# Editing an antibody Fv against an AraC family regulator

The target was an AraC family transcriptional regulator from Paraflavitalea, or possibly one domain of it.

Target sequence: MKEVSTLSHQDLEKVLEAARIIENNLKYHYRIPELAEKLLINKNKLKEDFKTAFGIGPYAFLLQKRLEKAKILLMADVNIRSIALSLGFVGYHAETNFIKFFKKNMHQPPAAWRRDQLKNGRIEEANKQSA

Starting Fv, numbered sequentially along each chain: VH: DVQLQESGPSLVKPSQTLSLTCSVTGDSVTSPLWSWIRKFPGNRLEYMGYVLGGGNTYYNPSLKSRISITRDTSKNQYYLDLNSVTTEDTATYYCANILKNYWGQGTLVTVSA VL: DIVLTQSPATLSVTPGNSVSLSCRASQSVSTYLHWYQQKSHESPRLLIKAASTLMSGIPSRFSGSGSGTDFTLSINSVETEDFGMYFCQQSNDQLLTFGGGTKLEIK

A model of the two together, with the target as the first chain:
Amino acid sequence: MKEVSTLSHQDLEKVLEAARIIENNLKYHYRIPELAEKLLINKNKLKEDFKTAFGIGPYAFLLQKRLEKAKILLMADVNIRSIALSLGFVGYHAETNFIKFFKKNMHQPPAAWRRDQLKNGRIEEANKQSA
Amino acid sequence: DVQLQESGPSLVKPSQTLSLTCSVTGDSVTSPLWSWIRKFPGNRLEYMGYVLGGGNTYYNPSLKSRISITRDTSKNQYYLDLNSVTTEDTATYYCANILKNYWGQGTLVTVSA
Amino acid sequence: DIVLTQSPATLSVTPGNSVSLSCRASQSVSTYLHWYQQKSHESPRLLIKAASTLMSGIPSRFSGSGSGTDFTLSINSVETEDFGMYFCQQSNDQLLTFGGGTKLEIK
Repeated sequence: MKEVSTLSHQDLEKVLEAARIIENNLKYHYRIPELAEKLLINKNKLKEDFKTAFGIGPYAFLLQKRLEKAKILLMADVNIRSIALSLGFVGYHAETNFIKFFKKNMHQPPAAWRRDQLKNGRIEEANKQSA
Repeated sequence: DVQLQESGPSLVKPSQTLSLTCSVTGDSVTSPLWSWIRKFPGNRLEYMGYVLGGGNTYYNPSLKSRISITRDTSKNQYYLDLNSVTTEDTATYYCANILKNYWGQGTLVTVSA
Repeated sequence: DIVLTQSPATLSVTPGNSVSLSCRASQSVSTYLHWYQQKSHESPRLLIKAASTLMSGIPSRFSGSGSGTDFTLSINSVETEDFGMYFCQQSNDQLLTFGGGTKLEIK
């Protein structure tokens, strides 16, 4: 395991700003050259620095943030199609593609996952009351 | 909405390992950058090092042979281990994220026989 | 290491007067110099980022200036809540360093 020997705080600030740009618009897939231009940094350096800082690349980061937001929206009882569109799944197959994405990452469909979370919530409330 | 809370022993004997935990709520330790900073008696602040969300580390060269900073993403915590402590390691220890301006409240650790 | 020298070590002031605190770096840190306030039993609070950028929620009586090696934190019309320690910190290097602090106390 090697220490990070050449990554400056300014480099980390640019990587953090790239992450903020992605998080502020989960609907859009920023490509690495586009992010690098916005941040006035070499695209290969941004790619390397982002992976060093986060352990994953910018696209994987976007997908991770989309998944996190999807869980929040599911618990808020937002309908599946609306979730899909808000997270950048577009076109006639937007809902189906979102379901595939969610299932691949969570190992169950969104509706089933939501039911399991609500069931777990009722169990936890009953346990708190049985003290 | 983001809180950092230090925990661990307030008293450690010389030659032992000082081990502290920072519990993070409201943000993920998978984001960069999670630091330990200490304030000695007499108000001198020292940057000890950091761990990135991916697990890579940087350590103050003066501590490099004794320090380890790690994280546990499932618990959303990161840790300080400082080996072979002496009374000169007595300080208030802060967990912090300098890039996002998050600070814990600090914990005083006294190293005494 | 980049050494930051703060002066004066202690500054006594009557509320309502204005003060300036100095931070001098042993080599250029460009504008990567930040100012913190720390009151007793509290964590450091970031006042000024990057020499002159006032942080959200910090009163406008605080301001920062400088670049390179010489930096100033100014407090216009000091209020009683402003007493405490003030630290500068540089981020030009991978190893962050802090100044020794200036104690602002009531005269």

All structures and binding outcomes here were predicted by computation, and none was tested by experiment.

## Step 1: VH Gly53 to Asp

Changing VH Gly53 to Asp was predicted to weaken binding. The glycine, in CDR-H2, had formed a main-chain hydrogen bond with the backbone of target Ala53. The variant could not be placed reliably, so the cause was uncertain, although the loop may have had trouble accommodating a charged side chain in this setting. The starting design remained the parent sequence.

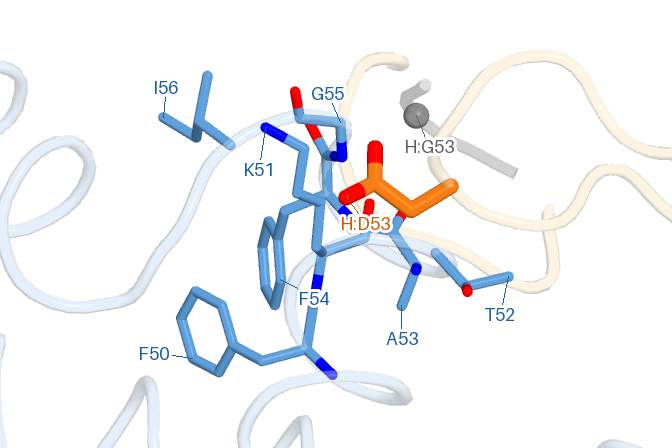
VH Gly53 to Asp, overlaid on the earlier pose near target Thr52, Ala53 and Phe54, with the old side chain gray, the new one orange and target residues blue. Here and below, any dashes link polar atoms that lie close in one sampled model; the text counts only contacts that most of the models share.

## Step 2: VH Tyr50 to Phe and VL Ser91 to Thr

Together, VH Tyr50 to Phe and VL Ser91 to Thr were computed to be unfavorable. VH Tyr50, in CDR-H2, had grazed target Val4, Leu7, His9 and Leu12, while the backbone of VL Ser91, in CDR-L3, had hydrogen-bonded to target Gln10. One edit removed a hydroxyl and the other added a methyl branch. With no dependable model of the complex, neither could be singled out, and both were dropped.

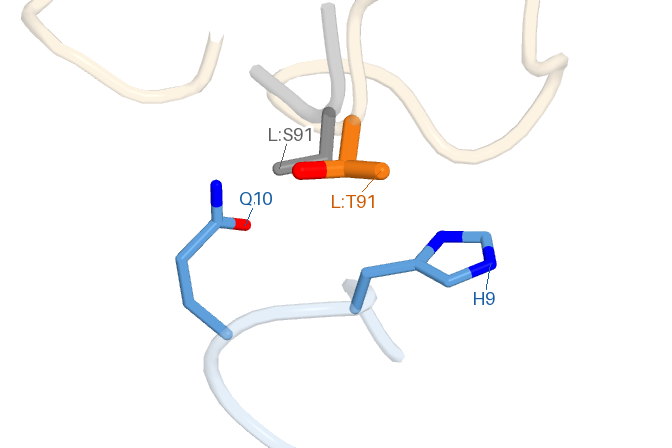
VL Ser91 to Thr, with target His9 and Gln10.

## Step 3: VL Asn92 to Leu

Replacing VL Asn92 with Leu was expected to enhance affinity. This CDR-L3 position made only marginal contact with target Gln10, whether it held the polar amide or the hydrocarbon side chain, so the contacts did not explain the gain. Leucine entered the parent sequence.

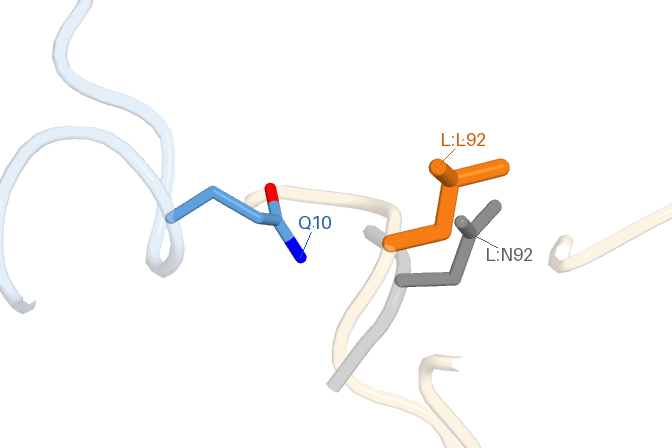
VL Asn92 to Leu, with target Gln10.

## Step 4: VL Gln94 to Arg

The edit of VL Gln94 to Arg was predicted to strengthen binding. In the parent sequence, this CDR-L3 glutamine had only brushed target Ser5, Thr6, Leu7 and His9. Arginine packed against Thr6 and Leu7, and its backbone hydrogen-bonded to His9. Its long aliphatic stem probably suited this extended stretch of the target, offering a packing surface while leaving the charged tip free for polar partners. The edit was carried forward.

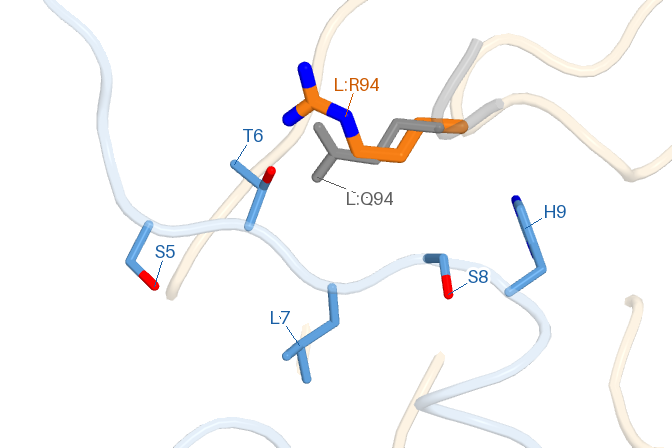
VL Gln94 to Arg, beside target Ser5 through His9.

## Step 5: VH Gly53 to Asp

On the updated parent sequence, VH Gly53 to Asp was expected to reduce affinity sharply. Glycine had still been making its backbone hydrogen bond with target Ala53, and the aspartate variant again lacked a trustworthy pose. The VL edits had evidently not made this CDR-H2 change acceptable, and glycine stayed.

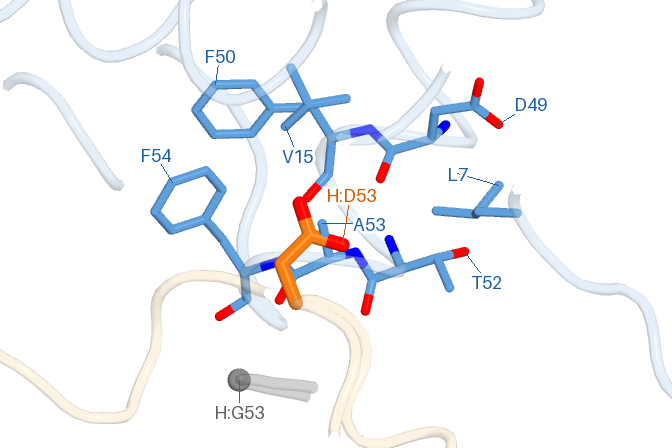
VH Gly53 to Asp, overlaid on the earlier pose near target Phe50, Thr52, Ala53 and Phe54.

## Step 6: VH Gly54 to Glu

Changing VH Gly54 to Glu was computed to be highly unfavorable. This CDR-H2 glycine had also bonded, backbone to backbone, with target Ala53 near the end of a helix. No reliable arrangement emerged for the variant. Glycine permits close approach and unusual backbone angles, either of which glutamate might have disturbed. The edit was discarded.

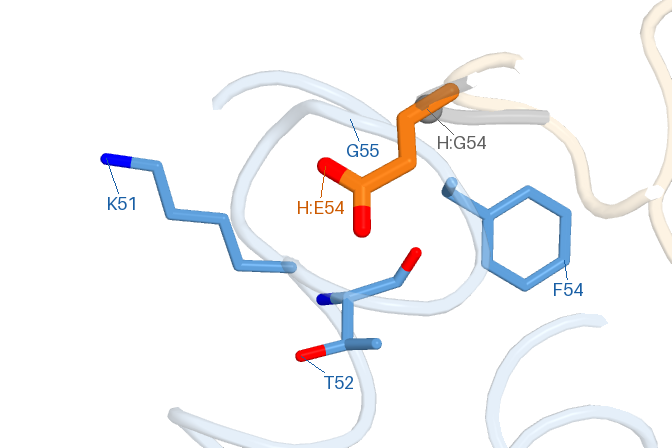
VH Gly54 to Glu, with target Lys51, Thr52, Phe54 and Gly55.

## Step 7: VL Asp93 to Val

Binding was predicted to weaken when VL Asp93 was changed to Val. Both residues lay at the fringe of target His9, but the neighboring VL Arg94 lost its backbone hydrogen bond to that histidine. The effect was therefore plausibly indirect, with the branched valine altering how CDR-L3 presented its main chain. Aspartate was retained.

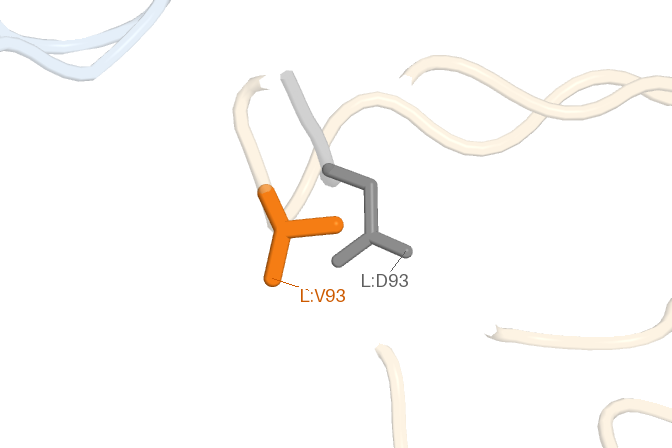
VL Asp93 to Val, with no target residue near enough to be drawn.

## Step 8: VH Leu33 to Ala

Shortening VH Leu33 to Ala was computed to be favorable. The CDR-H1 leucine had packed against target Leu12, whereas alanine scarcely reached it. Lost hydrophobic contact would not by itself explain an improvement, though the smaller residue may have given the surrounding loops room to settle. Alanine became part of the parent sequence.

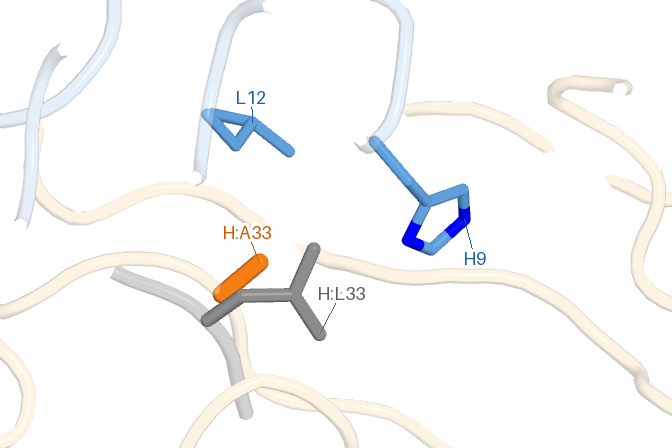
VH Leu33 to Ala, with target His9 and Leu12.

## Step 9: VH Thr30 to Ser and VH Gly53 to Asp

The combination of VH Thr30 to Ser and VH Gly53 to Asp was predicted to strengthen binding. In CDR-H1, Thr30 had only skimmed target Ala53 and Phe54. Serine instead hydrogen-bonded to target Glu23 and Lys65 and packed against Phe61, a fitting role for a small hydroxyl group that can both donate and accept. VH Asp53 kept the backbone bond to target Ala53 and added packing against Phe54.

Elsewhere, VH Asn56 gained a hydrogen bond to the backbone of target Glu3, VH Pro32 lost its packing on target Leu16, and VH Lys100 came close to the like-charged target Arg20. Both edits were kept, but neither could take sole credit. Aspartate's contrast with steps 1 and 5 suggested a dependence on context, perhaps on VH Ser30, VH Ala33 or both.

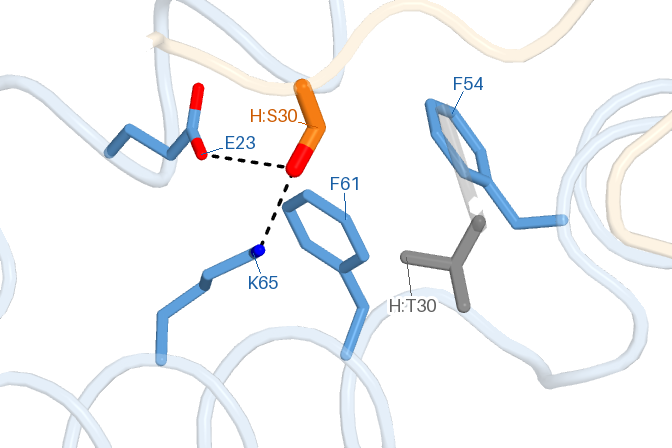
VH Thr30 to Ser, with the old binder overlaid on the new pose near target Glu23, Phe54, Phe61 and Lys65.

## Step 10: VL Arg94 to Asn

Replacing VL Arg94 with Asn was expected to reduce affinity. Arginine had by then been hydrogen-bonding to the backbone of target Ser5 while packing on Thr6 and Leu7. With asparagine, the Fv adopted a different pose, in which this residue lay against target Lys69. The shorter side chain presumably could not maintain the hold on the target's N-terminal segment. Arginine stayed.

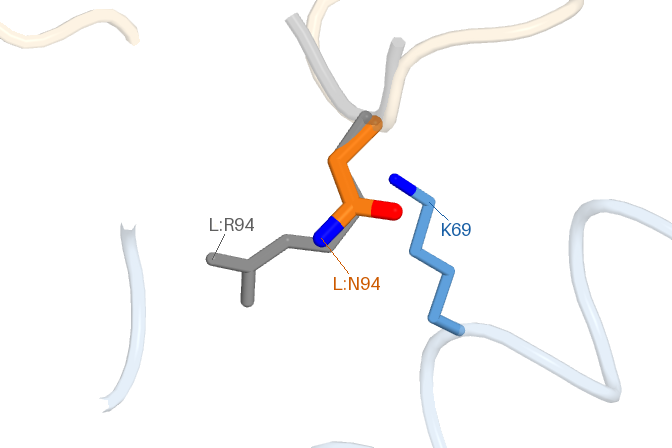
VL Arg94 to Asn, with the old binder overlaid on the new pose near target Lys69.

## Step 11: VH Pro32 to Phe and VH Thr57 to Leu

Introducing VH Pro32 to Phe along with VH Thr57 to Leu was predicted to weaken binding greatly. In CDR-H1, phenylalanine kept proline's packing on target Ala53 and Phe54 and extended it to Leu12 and Leu16. In CDR-H2, leucine preserved threonine's backbone bonds with target Glu3 and Ser5 and added packing on Lys2. VH Asn56 also gained a bond to the backbone of target Thr52.

However, VH Ser30 lost its contacts with target Glu23, Phe61 and Lys65. Added bulk may have displaced CDR-H1 at a cost that the new packing could not repay, although the edits were not tested separately. Neither was kept.

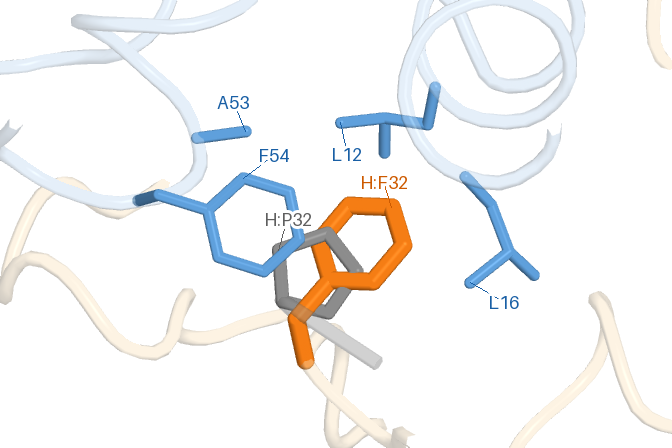
VH Pro32 to Phe, with target Leu12, Leu16, Ala53 and Phe54.

## Step 12: VL Arg94 to Asp

The charge reversal of VL Arg94 to Asp was computed to be strongly unfavorable. Arginine's contacts with target Ser5, Thr6 and Leu7 gave way to a different pose, in which aspartate packed against target Lys69 and formed a salt bridge with it. As with asparagine, a short side chain seemed unable to support the original arrangement, and a new ion pair did not compensate. The parent sequence was unchanged.

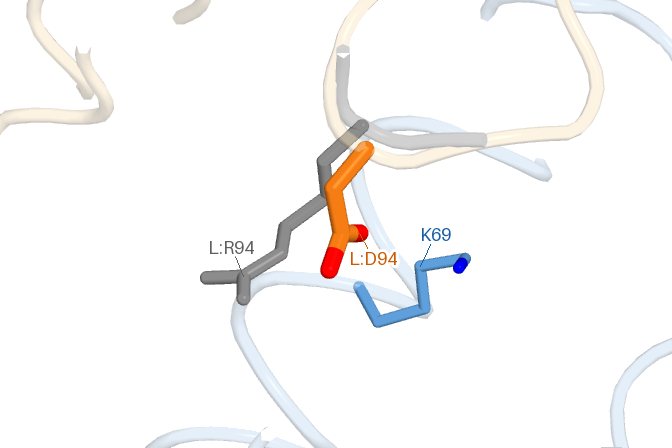
VL Arg94 to Asp, with the old binder overlaid on the new pose near target Lys69.

## Step 13: VH Asp53 to Tyr

Changing VH Asp53 to Tyr was predicted to leave binding about the same. Tyrosine preserved both the backbone bond to target Ala53 and the packing on Phe54. VH Val29, Pro32 and Ala33 gained packing on target Glu23, Leu16 and Leu12, respectively, while VH Pro32 lost its packing on target Ala53 and VH Lys100 drew away from target Arg20. That such different side chains performed alike suggested that the shared contacts mattered more than charge. Aspartate was retained.

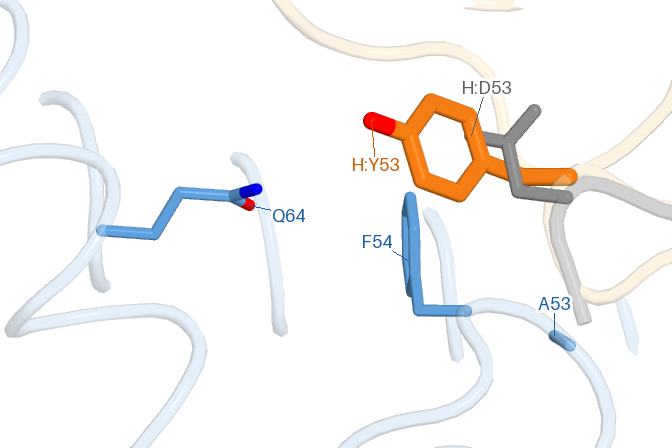
VH Asp53 to Tyr, with target Ala53, Phe54 and Gln64.

## Step 14: VH Asn56 to Met

The edit of VH Asn56 to Met was computed to be essentially neutral. This CDR-H2 asparagine had hydrogen-bonded to the backbone of target Glu3 and packed on Glu3 and Ser5. Methionine gave up the bond but extended the packing to Val4, apparently an even trade. The parent sequence kept asparagine.

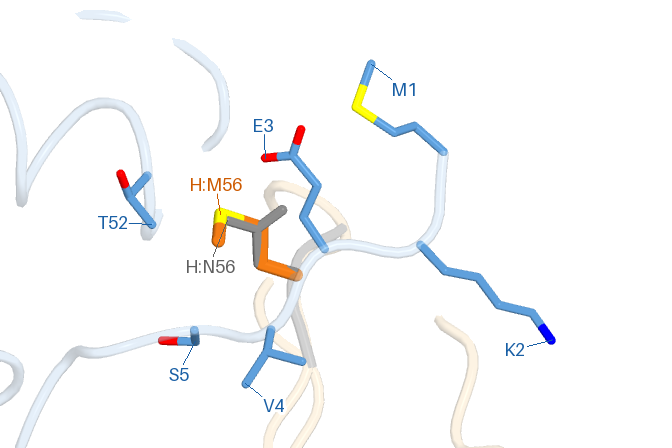
VH Asn56 to Met, with target Met1 through Ser5 and Thr52.

## Step 15: VH Asp53 to Asn and VH Gly55 to Thr

Affinity was expected to fall steeply with VH Asp53 to Asn and VH Gly55 to Thr combined. Asparagine bonded to the backbone of target Thr52, in place of aspartate's contacts with Ala53 and Phe54. VH position 55 merely exchanged a glancing contact with target Lys2 for one with Glu3. VH Pro32 regained packing on target Leu16, but VH Ser30 again lost target Glu23, Phe61 and Lys65. Either edit might have reshaped CDR-H2 and shifted the adjacent CDR-H1, and both were dropped.

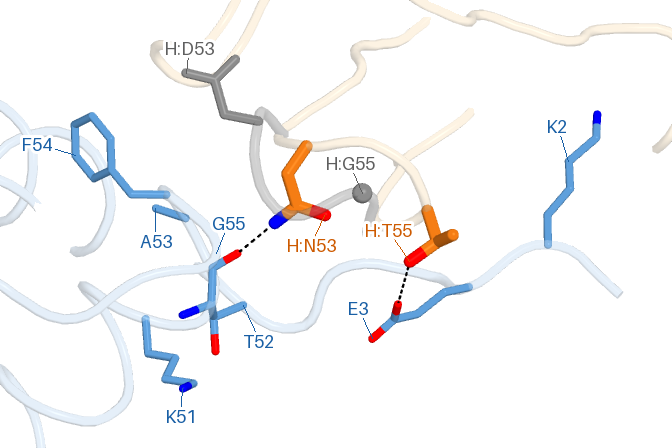
VH Asp53 to Asn and VH Gly55 to Thr, with target Lys2, Glu3 and Lys51 through Gly55.

## Step 16: VL Lys49 to Glu

Changing VL Lys49 to Glu was predicted to weaken binding severely. The framework lysine had been in slight contact with target Glu13, and the variant gave no credible pose. Because charges act beyond direct contact, the edit may have turned an attraction into a repulsion. Lysine was retained.

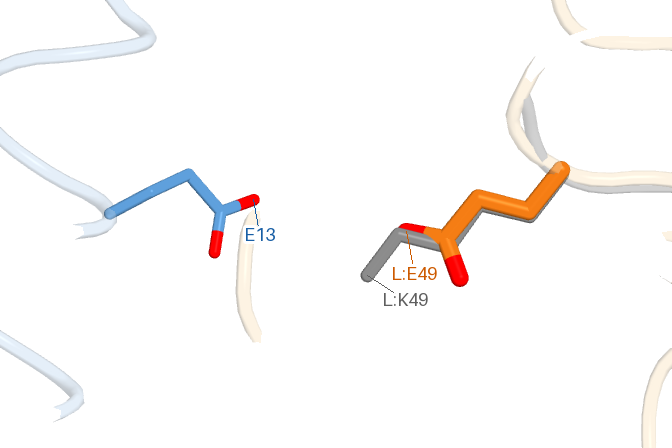
VL Lys49 to Glu, overlaid on the earlier pose near target Glu13.

## The resulting design

The best design was the parent sequence established in step 9, carrying VH Ser30, Ala33 and Asp53 with VL Leu92 and Arg94. It was predicted to bind far more strongly than the starting Fv, and its interface was modelled with confidence.

Final Fv: VH: DVQLQESGPSLVKPSQTLSLTCSVTGDSVSSPAWSWIRKFPGNRLEYMGYVLDGGNTYYNPSLKSRISITRDTSKNQYYLDLNSVTTEDTATYYCANILKNYWGQGTLVTVSA VL: DIVLTQSPATLSVTPGNSVSLSCRASQSVSTYLHWYQQKSHESPRLLIKAASTLMSGIPSRFSGSGSGTDFTLSINSVETEDFGMYFCQQSLDRLLTFGGGTKLEIK

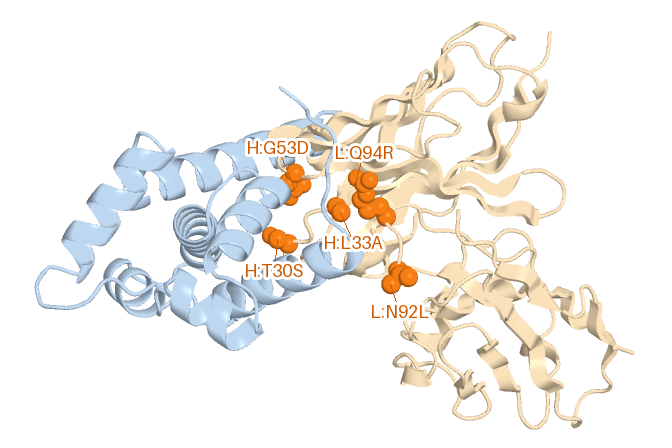
The whole final complex, with the target pale blue, the binder pale orange and side chains that differ from the start as orange spheres.

## What the predictions favored for this target

Along the target's N-terminal segment, the predictions favored backbone hydrogen bonding supported by packing. VH Thr57 paired with the main chain of target Glu3 and Ser5, VH Tyr50 bonded to Ser5 and the Leu7 backbone, and the long VL Arg94 lay along Ser5 to Leu7. VH position 56 accepted either asparagine or methionine. The following helix met largely hydrophobic and aromatic surfaces: VH Ile98 and Leu99 covered target His9, Leu99 also reached Leu12 and Glu13, and VL Tyr32 packed on Gln10, to which the VL Ser91 backbone was bonded.

Around target Ala53 and Phe54, the favored arrangement combined packing by VH Pro32 and Leu52 with backbone bonds from VH positions 53 and 54. Glycine suited VH position 54, while aspartate or tyrosine served at 53 once VH Ser30 and Ala33 were present. That small polar serine engaged target Glu23, Phe61 and Lys65, and both variants that lost those contacts were computed to be much worse. Alanine was preferred to leucine at VH position 33, and leucine to asparagine at VL position 92, for reasons the contacts left open.

The predictions argued against short side chains at VL position 94, valine at VL position 93, glutamate at VH position 54 and a negative charge at VL position 49 near target Glu13. Extra packing or a new salt bridge brought no predicted benefit when established contacts were lost along the way.